# Reading a minibinder's interface with a spore coat protein

The target was a spore coat protein, or possibly one domain of it, with this sequence: MRRKQFPDRTDWLSFFETWPDEGFERDMPIEYQDLTFRFENEEERFVVTMSLGVQEFSLKAIRKKDASVLGVYAFKTVRHVEIKKDRQHQKELLILLDGVERFVITIEITFLPSFCIMVKEHFSGE

The starting design was a minibinder of 65 residues: MKIILLHRINGHKYKIEIERENLHKVRITLLQLDGKKKGDIKIIDLIDKSPKLKSYEITFPAPKN

Predicted complex (target, then binder):
């Protein structure tokens, strides 16, 4: 049938391996919740905030060595989020955004083994 | 639609905007937010001679400095 538009509670808890800053209501669909997850790799600390019901997803990346902000990445018009990899040493997300006309924008975020954001746009028609 | 990132490159903070201007062109604008060159703007245009620029990929790895 149809794939889920967004990862559910269990998926996010597995992916981030931690609870969000506030309670994570069991019986409420993920898109009705405003969530903030704090996650780390060896060198960076991440603050991930999502309000998927209003199609918003954001990430702040901080270098652990000196607590300097490496970047702030805020995405609107989030149509779909997929956990691409959830393994001990591989954690990757795919975020699908609305593009203009028949273009599709994808944001690929790698948290493990190293932090990286890749922005792609591709034509989805024909 | 415009993608906006705040990203650090070589020790300086940039506001980076990525926007498709038409079927053949994507513009990347980098505004420097700190340092002596605060306010400087750099523009990078991705242009494809074929009927359209069907896809592009831009990678933002973690800054090492």
């Amino acid at each position: 049938m149809r794939r889920k538009q967004f990862p559910d509670r269990t998926d996010w808890l597995s992916f981030f391996e931690t609870w969000p800053d506030e309670g994570f209501e069991r019986d409420m669909p993920i898109e009705y919740q405003d969530l903030t997850f704090r996650f780390e790799n060896e060198e960076e600390r991440f603050v991930v905030t999502m309000s998927l019901g209003v199609q918003e997803f954001s990430l702040k990346a901080i270098r652990k060595k000196d607590a300097s902000v490496l970047g702030v990445y805020a995405f609107k018009t989030v149509r779909h989020v997929e956990i691409k990899k959830d393994r001990q040493h591989q954690k990757e997300l795919l975020i699908l955004l609305d593009g203009v006309e028949r273009f599709v924008i994808t944001i690929e975020i790698t948290f493990l083994p190293s932090f990286c954001i890749m922005v792609k746009e591709h034509f989805s028609g024909e | 639609m415009k993608i906006i990132l705040l990203h650090r490159i070589n020790g300086h903070k940039y506001k980076i905007e990525i926007e498709r201007e038409n079927l053949h062109k994507v513009r990347i604008t980098l505004l420097q937010l700190d340092g002596k060159k605060k306010g400087d703007i750099k523009i990078i245009d991705l242009i494809d001679k074929s009927p359209k620029l069907k896809s592009y990929e831009i990678t933002f790895p973690a800054p090492k400095n």

The site lay mostly on the target's β-strands. The binder's first strand paired, backbone to backbone, with target Leu70 and Val72, while its fifth strand and the adjoining loops ran along the target from Phe115 to Phe123. Binder side chains also reached a largely hydrophobic patch formed by target Leu97, Val100, Phe103 and Ile105. All structures and outcomes here were computed, so each effect on binding is a prediction and not a measurement.

Each candidate was made from the best design so far, called the parent, and compared with it.

## The first strand

With tyrosine in place of binder Ile3, the modelled interface deteriorated sharply. The isoleucine had rested against target Ile105, a match of two aliphatic side chains, whereas the candidate could not be placed on the target with confidence. A large ring with a polar tip may be a poor fit for that spot.

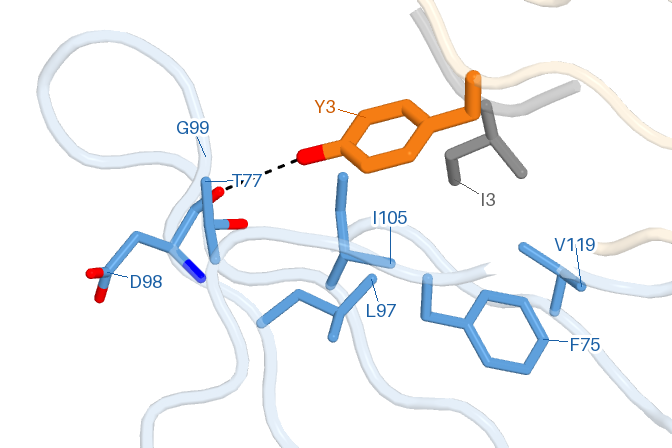
Tyrosine (orange) in place of binder Ile3 (gray), with target residues in blue, including Phe75, Leu97 and Ile105. Here and below, any dashes link polar atoms that lie close in one sampled model; the text follows the consensus of the predictions, so the two can differ.

Methionine in place of binder His7 caused a large deterioration. The histidine had both lain against target Tyr73 and hydrogen-bonded to it, and the methionine version had no reliable pose. Methionine offers no ring and little capacity for hydrogen bonding, so either loss could have mattered.

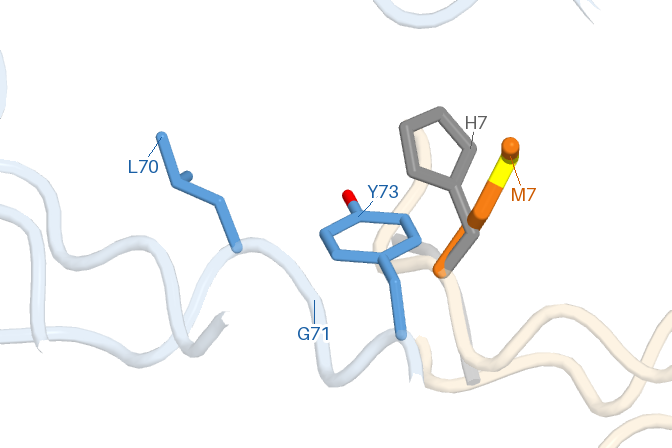
Methionine in place of binder His7, laid onto the parent's pose beside target Leu70, Gly71 and Tyr73.

## The fifth strand and the hydrophobic patch

One candidate combined asparagine in place of binder Met1, proline in place of Leu53, glycine in place of Ser55 and lysine in place of Thr59. The modelled interface improved greatly, and this became the parent, carrying all four mutations forward.

Binder Asn1 traded methionine's contact with target Leu97 for a hydrogen bond to the backbone of target Asp98. Pro53 settled against target Phe103 and Phe123, where leucine had only grazed Phe103, and Lys59 lay along target Cys116 and Met118, which threonine had hardly reached. Gly55 stayed marginal, like the serine before it. Elsewhere, binder Tyr56 gained contact with target Val119, and binder Leu23 left target Phe103. Proline rings often sit well against aromatic faces, but this candidate alone could not assign the credit.

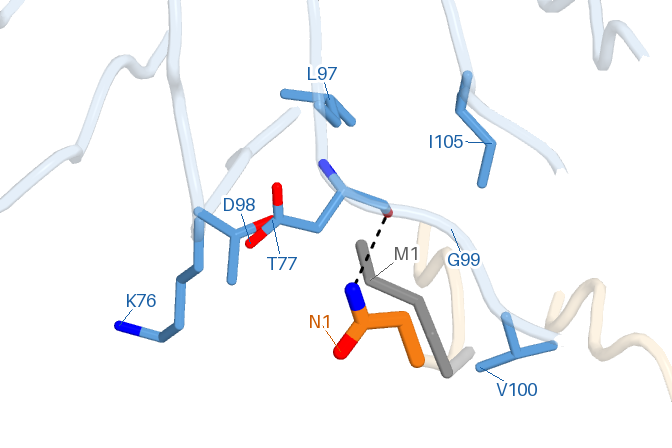
Asparagine in place of binder Met1, with target residues including Leu97, Asp98 and Val100.

Next came aspartate in place of binder Pro53, arginine in place of Lys54, phenylalanine in place of Tyr56 and glutamine in place of Ile58. Together they made the modelled interface much worse. Asp53 had no lasting contact with the target, although Arg54 took over the packing against target Phe103 and Phe123. Phe56 and Gln58 kept their predecessors' contacts, including backbone hydrogen bonds to target Glu121 and Val119, respectively. Farther along, binder Phe60 stopped packing against target Ile117, and binder Lys64 lost a backbone hydrogen bond to target Arg63. Preserving the strand pairing was evidently not enough, though no single mutation could be blamed.

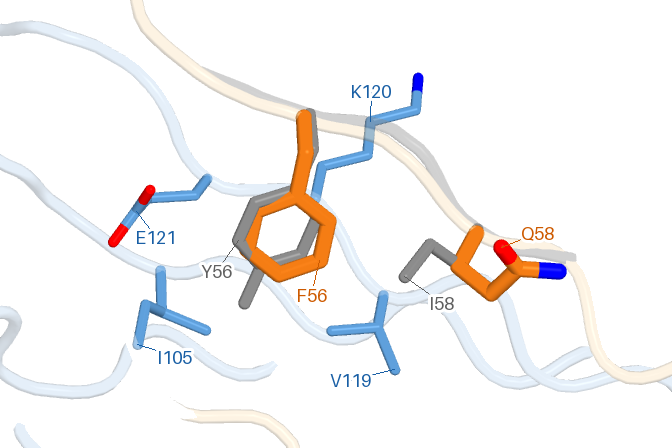
Phenylalanine in place of binder Tyr56 and glutamine in place of Ile58, with target Ile105, Val119, Lys120 and Glu121.

Tryptophan in place of binder Ile3 brought a steep deterioration. The indole kept the contact with target Ile105 and added one with Leu97, while binder Glu57 came away from target Met118. These contacts do not readily explain so large an effect, but the ring may have been too bulky to sit comfortably.

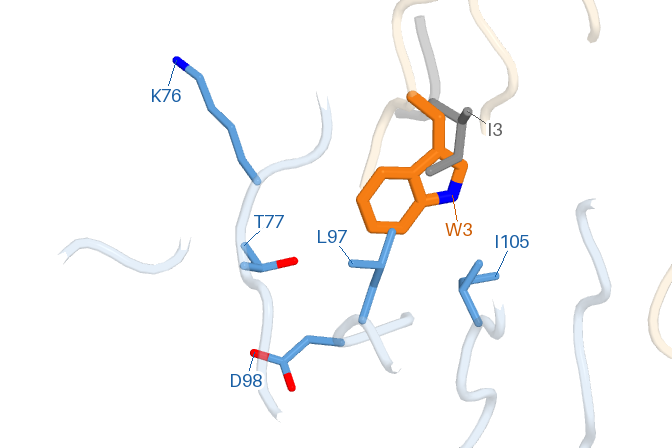
Tryptophan in place of binder Ile3, near target Thr77, Leu97 and Ile105.

With arginine in place of binder Ile3, glutamate in place of His7, asparagine in place of Phe60 and histidine in place of Asn65, the modelled interface deteriorated severely. No dependable pose emerged. Asn65 had been peripheral, but the other residues had covered target Ile105, Tyr73, Ile117 and Val119. Charged and polar groups are costly to bury against such surfaces, a plausible reason for the combined result.

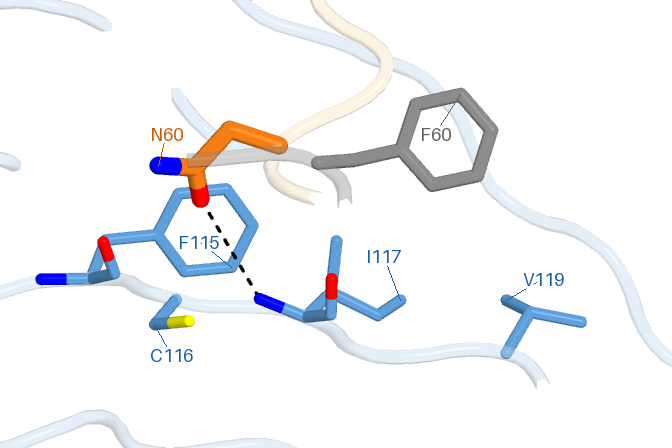
Asparagine in place of binder Phe60, with target Phe115, Cys116, Ile117 and Val119.

Asparagine in place of Arg20, on the binder's second strand, left the modelled interface far worse. The arginine had stretched across target Val100 and Phe103 and formed a salt bridge with target Glu121; without it, the binder's placement became uncertain. Short, neutral asparagine probably could supply neither the reach nor the charge.

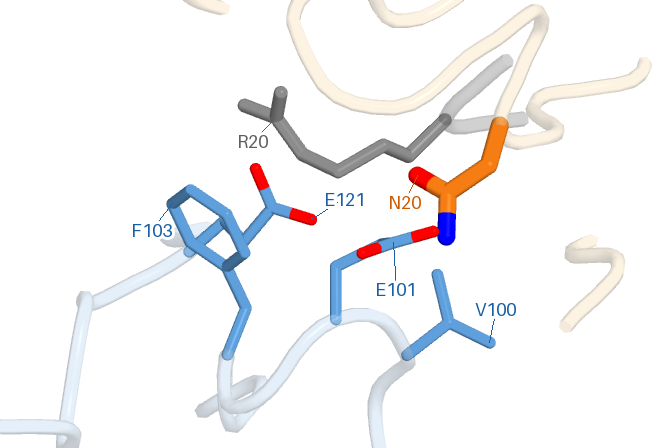
Asparagine in place of binder Arg20, laid onto the parent's pose near target Val100, Phe103 and Glu121.

Putting threonine back in place of binder Lys59 left the modelled interface essentially unchanged, and the parent kept its lysine. Packing against target Cys116 and Met118 dwindled to a light touch at no evident cost, suggesting that Lys59 had contributed little to the earlier improvement.

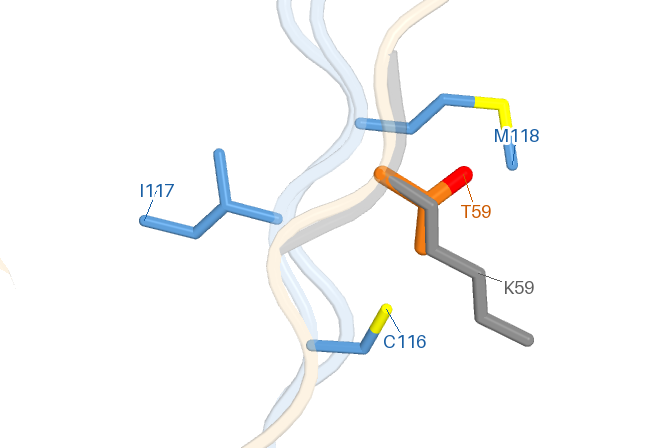
Threonine in place of binder Lys59, beside target Cys116, Ile117 and Met118.

## The loop at position 53 and the amino terminus

When glutamate stood in place of binder Pro53, the modelled interface deteriorated. Proline's contacts with target Phe103 and Phe123 vanished, and the glutamate found no stable partner. Binder Leu23 and Lys54 moved against Phe103, while binder Lys64 lost its backbone hydrogen bond to target Arg63. A carboxylate seems a poor match for this aromatic pair.

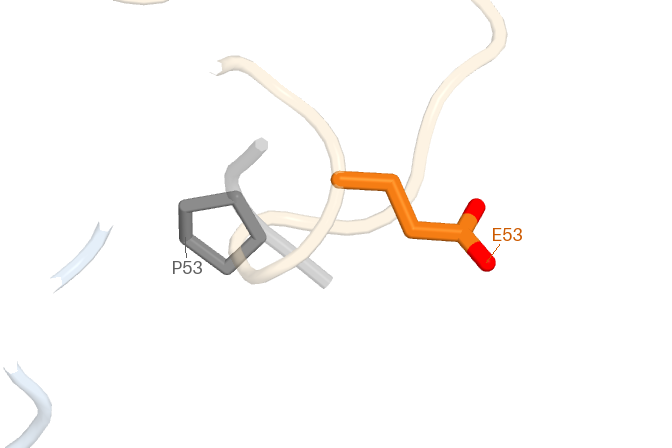
Glutamate in place of binder Pro53, with the parent laid onto the new pose and no target residue near enough to draw.

Lysine in place of binder Asn1 made no appreciable difference, so asparagine stayed. The hydrogen bond to the backbone of target Asp98 gave way to packing against target Thr77 and Asp98. The end of the chain could apparently accommodate either arrangement.

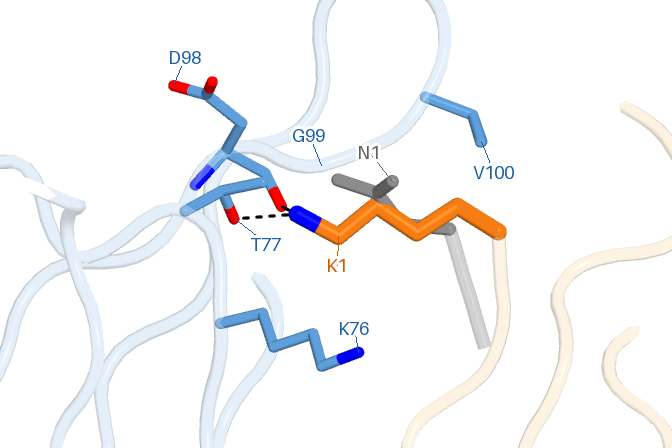
Lysine in place of binder Asn1, with target residues including Thr77, Asp98 and Val100.

Threonine in place of binder Pro53 worsened the modelled interface. It still met target Phe103 but no longer packed against Phe123, and binder Arg20 lost contact with target Val100. Since a neutral residue also fell short, charge was unlikely to be the whole explanation at this position. Proline may both cover the aromatic pair and hold the loop in a suitable shape.

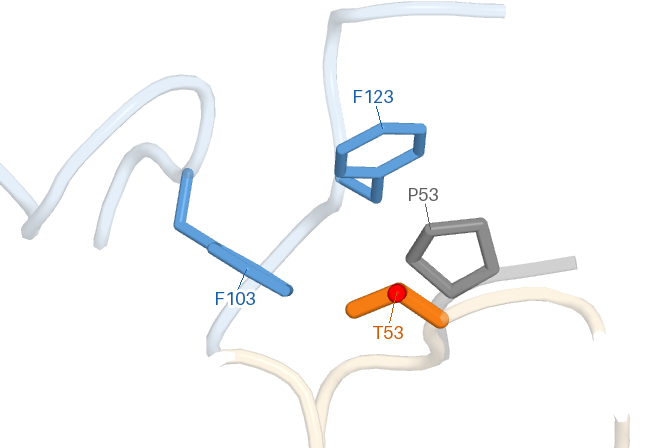
Threonine in place of binder Pro53, with target Phe103 and Phe123.

## Side chains across the binder's sheet

With tyrosine in place of binder Phe60, the modelled interface deteriorated greatly. Both residues packed against target Ile117 and Val119 and made the same backbone hydrogen bond with Ile117, so the contacts leave the result unexplained. One possibility is that the added hydroxyl was unwelcome in nonpolar surroundings.

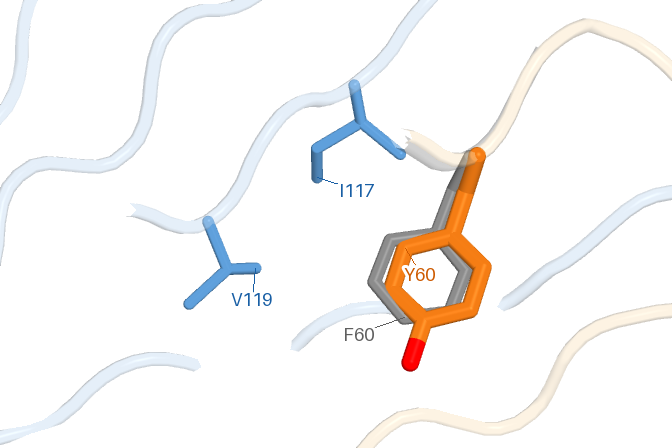
Tyrosine in place of binder Phe60, with target Ile117 and Val119.

Another candidate carried methionine in place of binder Ile3, tryptophan in place of Ile4, phenylalanine in place of Leu6 and valine in place of Phe60. Its modelled interface was much poorer than the parent's. Met3 reached target Phe75 and Val119 as well as Ile105, Trp4 pressed on target Ala74, which isoleucine had only brushed, and Phe6 retained leucine's contacts with target Val72. Val60 kept target Ile117 but exchanged Val119 for Tyr73. Meanwhile, binder Asn1 and Lys64 lost their hydrogen bonds to target Asp98 and Arg63. New hydrophobic contacts were thus no guarantee of improvement, whichever mutations were responsible.

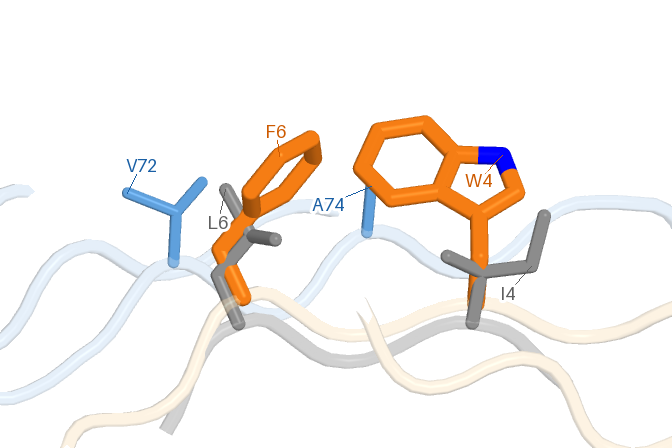
Phenylalanine in place of binder Leu6 and tryptophan in place of Ile4, with target Val72 and Ala74.

Glutamate in place of binder Asn1, tyrosine in place of Ile3, valine in place of Leu6 and asparagine in place of Phe60 together produced a large deterioration. Glu1 lay against target Val100, and Tyr3 took over the hydrogen bond to the backbone of target Asp98 while touching Leu97 and Ile105. Val6 held on to target Val72, and binder Ile4 gained a backbone hydrogen bond with target Ala74.

However, Asn60 kept only its backbone bond to target Ile117, binder His7 no longer packed against target Tyr73, and binder Arg8 lost its hydrogen bond to target Ser68, though it also escaped the like charge of target Arg63. The missing phenyl ring may have contributed, but the mutations' effects could not be separated.

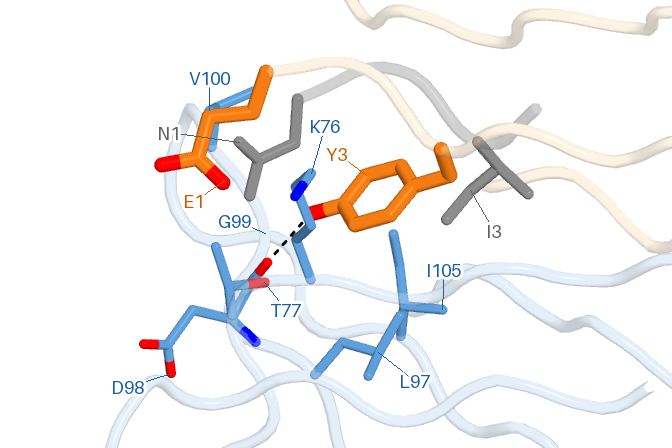
Tyrosine in place of binder Ile3 and glutamate in place of Asn1, near target Leu97, Asp98, Val100 and Ile105.

Valine in place of binder Arg20 made the modelled interface deteriorate sharply, with no trustworthy pose. Valine is hydrophobic, but it is short and cannot form a salt bridge. Like the asparagine result, this suggested that spanning target Val100, Phe103 and Glu121 takes length, positive charge or both.

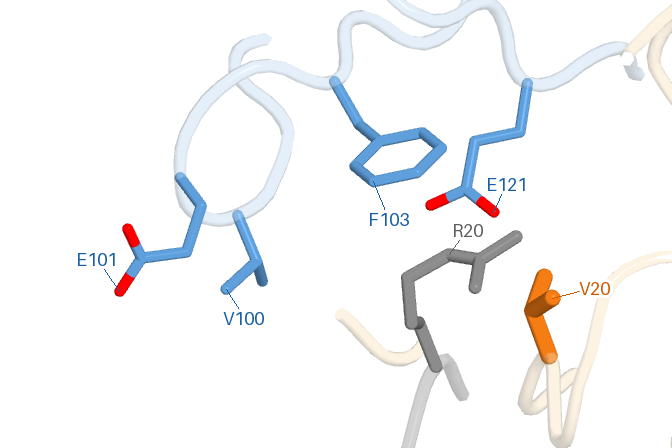
Valine in place of binder Arg20, with target Val100, Glu101, Phe103 and Glu121.

A candidate with arginine in place of binder Asn1, serine in place of Arg20, leucine in place of Glu57 and tyrosine in place of Lys59 showed a severe deterioration. Its position on the target was too uncertain for contacts to be read. In the parent, Asn1 had bonded to target Asp98, and Glu57 and Lys59 had between them covered target Cys116, Met118 and Lys120. Losing Arg20 could have sufficed, judging by the single mutations there, although the others may have added to the damage.

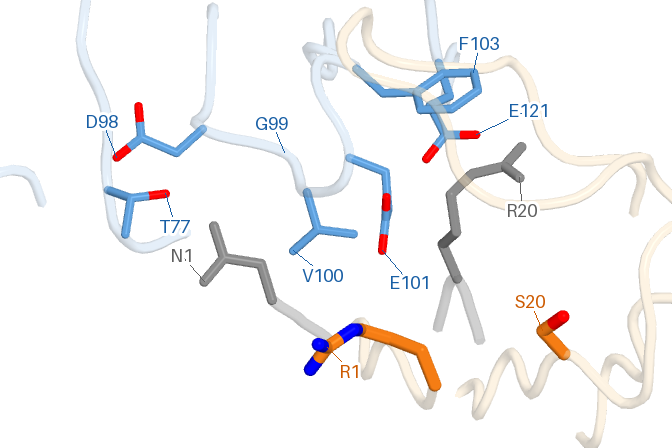
Arginine in place of binder Asn1 and serine in place of Arg20, laid onto the parent's pose near target Asp98, Val100, Phe103 and Glu121.

With asparagine in place of binder Ile3, the modelled interface became far worse. The side chain only skimmed target Leu97 and Ile105, and binder Asn1 lost its hydrogen bond to target Asp98. A small polar residue had now fared poorly alongside the large aromatics, implying that both shape and hydrophobic character mattered here.

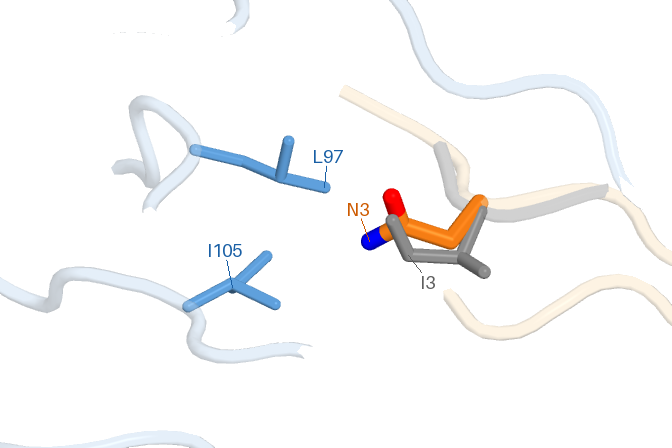
Asparagine in place of binder Ile3, with target Leu97 and Ile105.

## The binder's tail

Aspartate in place of binder Pro63 improved the modelled interface, and the mutation was kept. Proline had leaned on target Leu70. The aspartate instead made a backbone hydrogen bond to target Arg63, and binder Asn65 gained one to the same arginine. Removing proline's ring may have freed the tail to line up its backbone, and a negative charge may suit the arginine's neighbourhood, although no salt bridge between the two appeared.

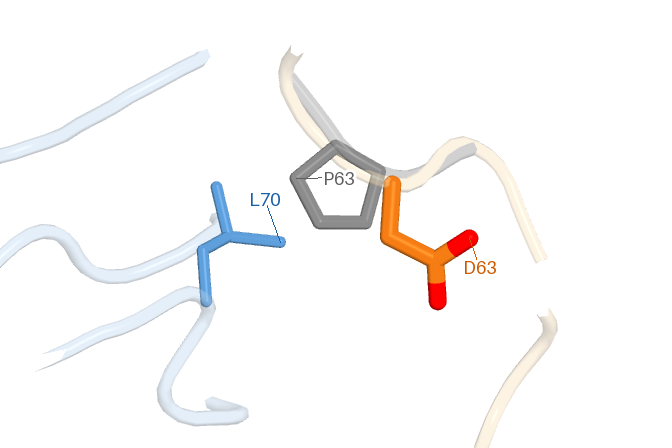
Aspartate in place of binder Pro63, with target Leu70.

## The whole interface

The best design overall had this sequence: NKIILLHRINGHKYKIEIERENLHKVRITLLQLDGKKKGDIKIIDLIDKSPKPKGYEIKFPADKN

It carried Asn1, Pro53, Gly55, Lys59 and Asp63. Its modelled interface was confidently predicted and greatly improved over the start.

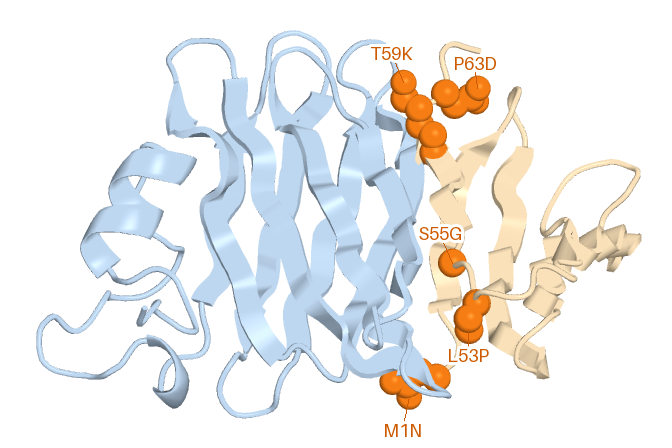
The final complex, with the target in pale blue, the binder in pale orange and side chains that differ from the start as orange spheres.

Against this target, the predictions favored a binder that paired its backbone with the target around Leu70 and Val72 and from Phe115 to Glu121, then added closely fitted side chains. They preferred a branched aliphatic residue, isoleucine, at binder position 3 against target Ile105, and histidine at 7 for packing and hydrogen bonding with target Tyr73. At binder position 20 they favored long, positive arginine reaching target Glu121, and at 60 a plain phenyl ring over target Ile117 and Val119. In the binder's loops, proline did best at 53 against target Phe103 and Phe123, and aspartate at 63, in a tail that hydrogen-bonded to target Arg63 while binder Lys64 formed a salt bridge with target Glu43.

Binder positions 1 and 59 tolerated the single alternatives tried. The predictions disfavored aromatic or polar residues at 3, methionine at 7, short side chains at 20, acidic residues or threonine at 53, and even an added hydroxyl at 60.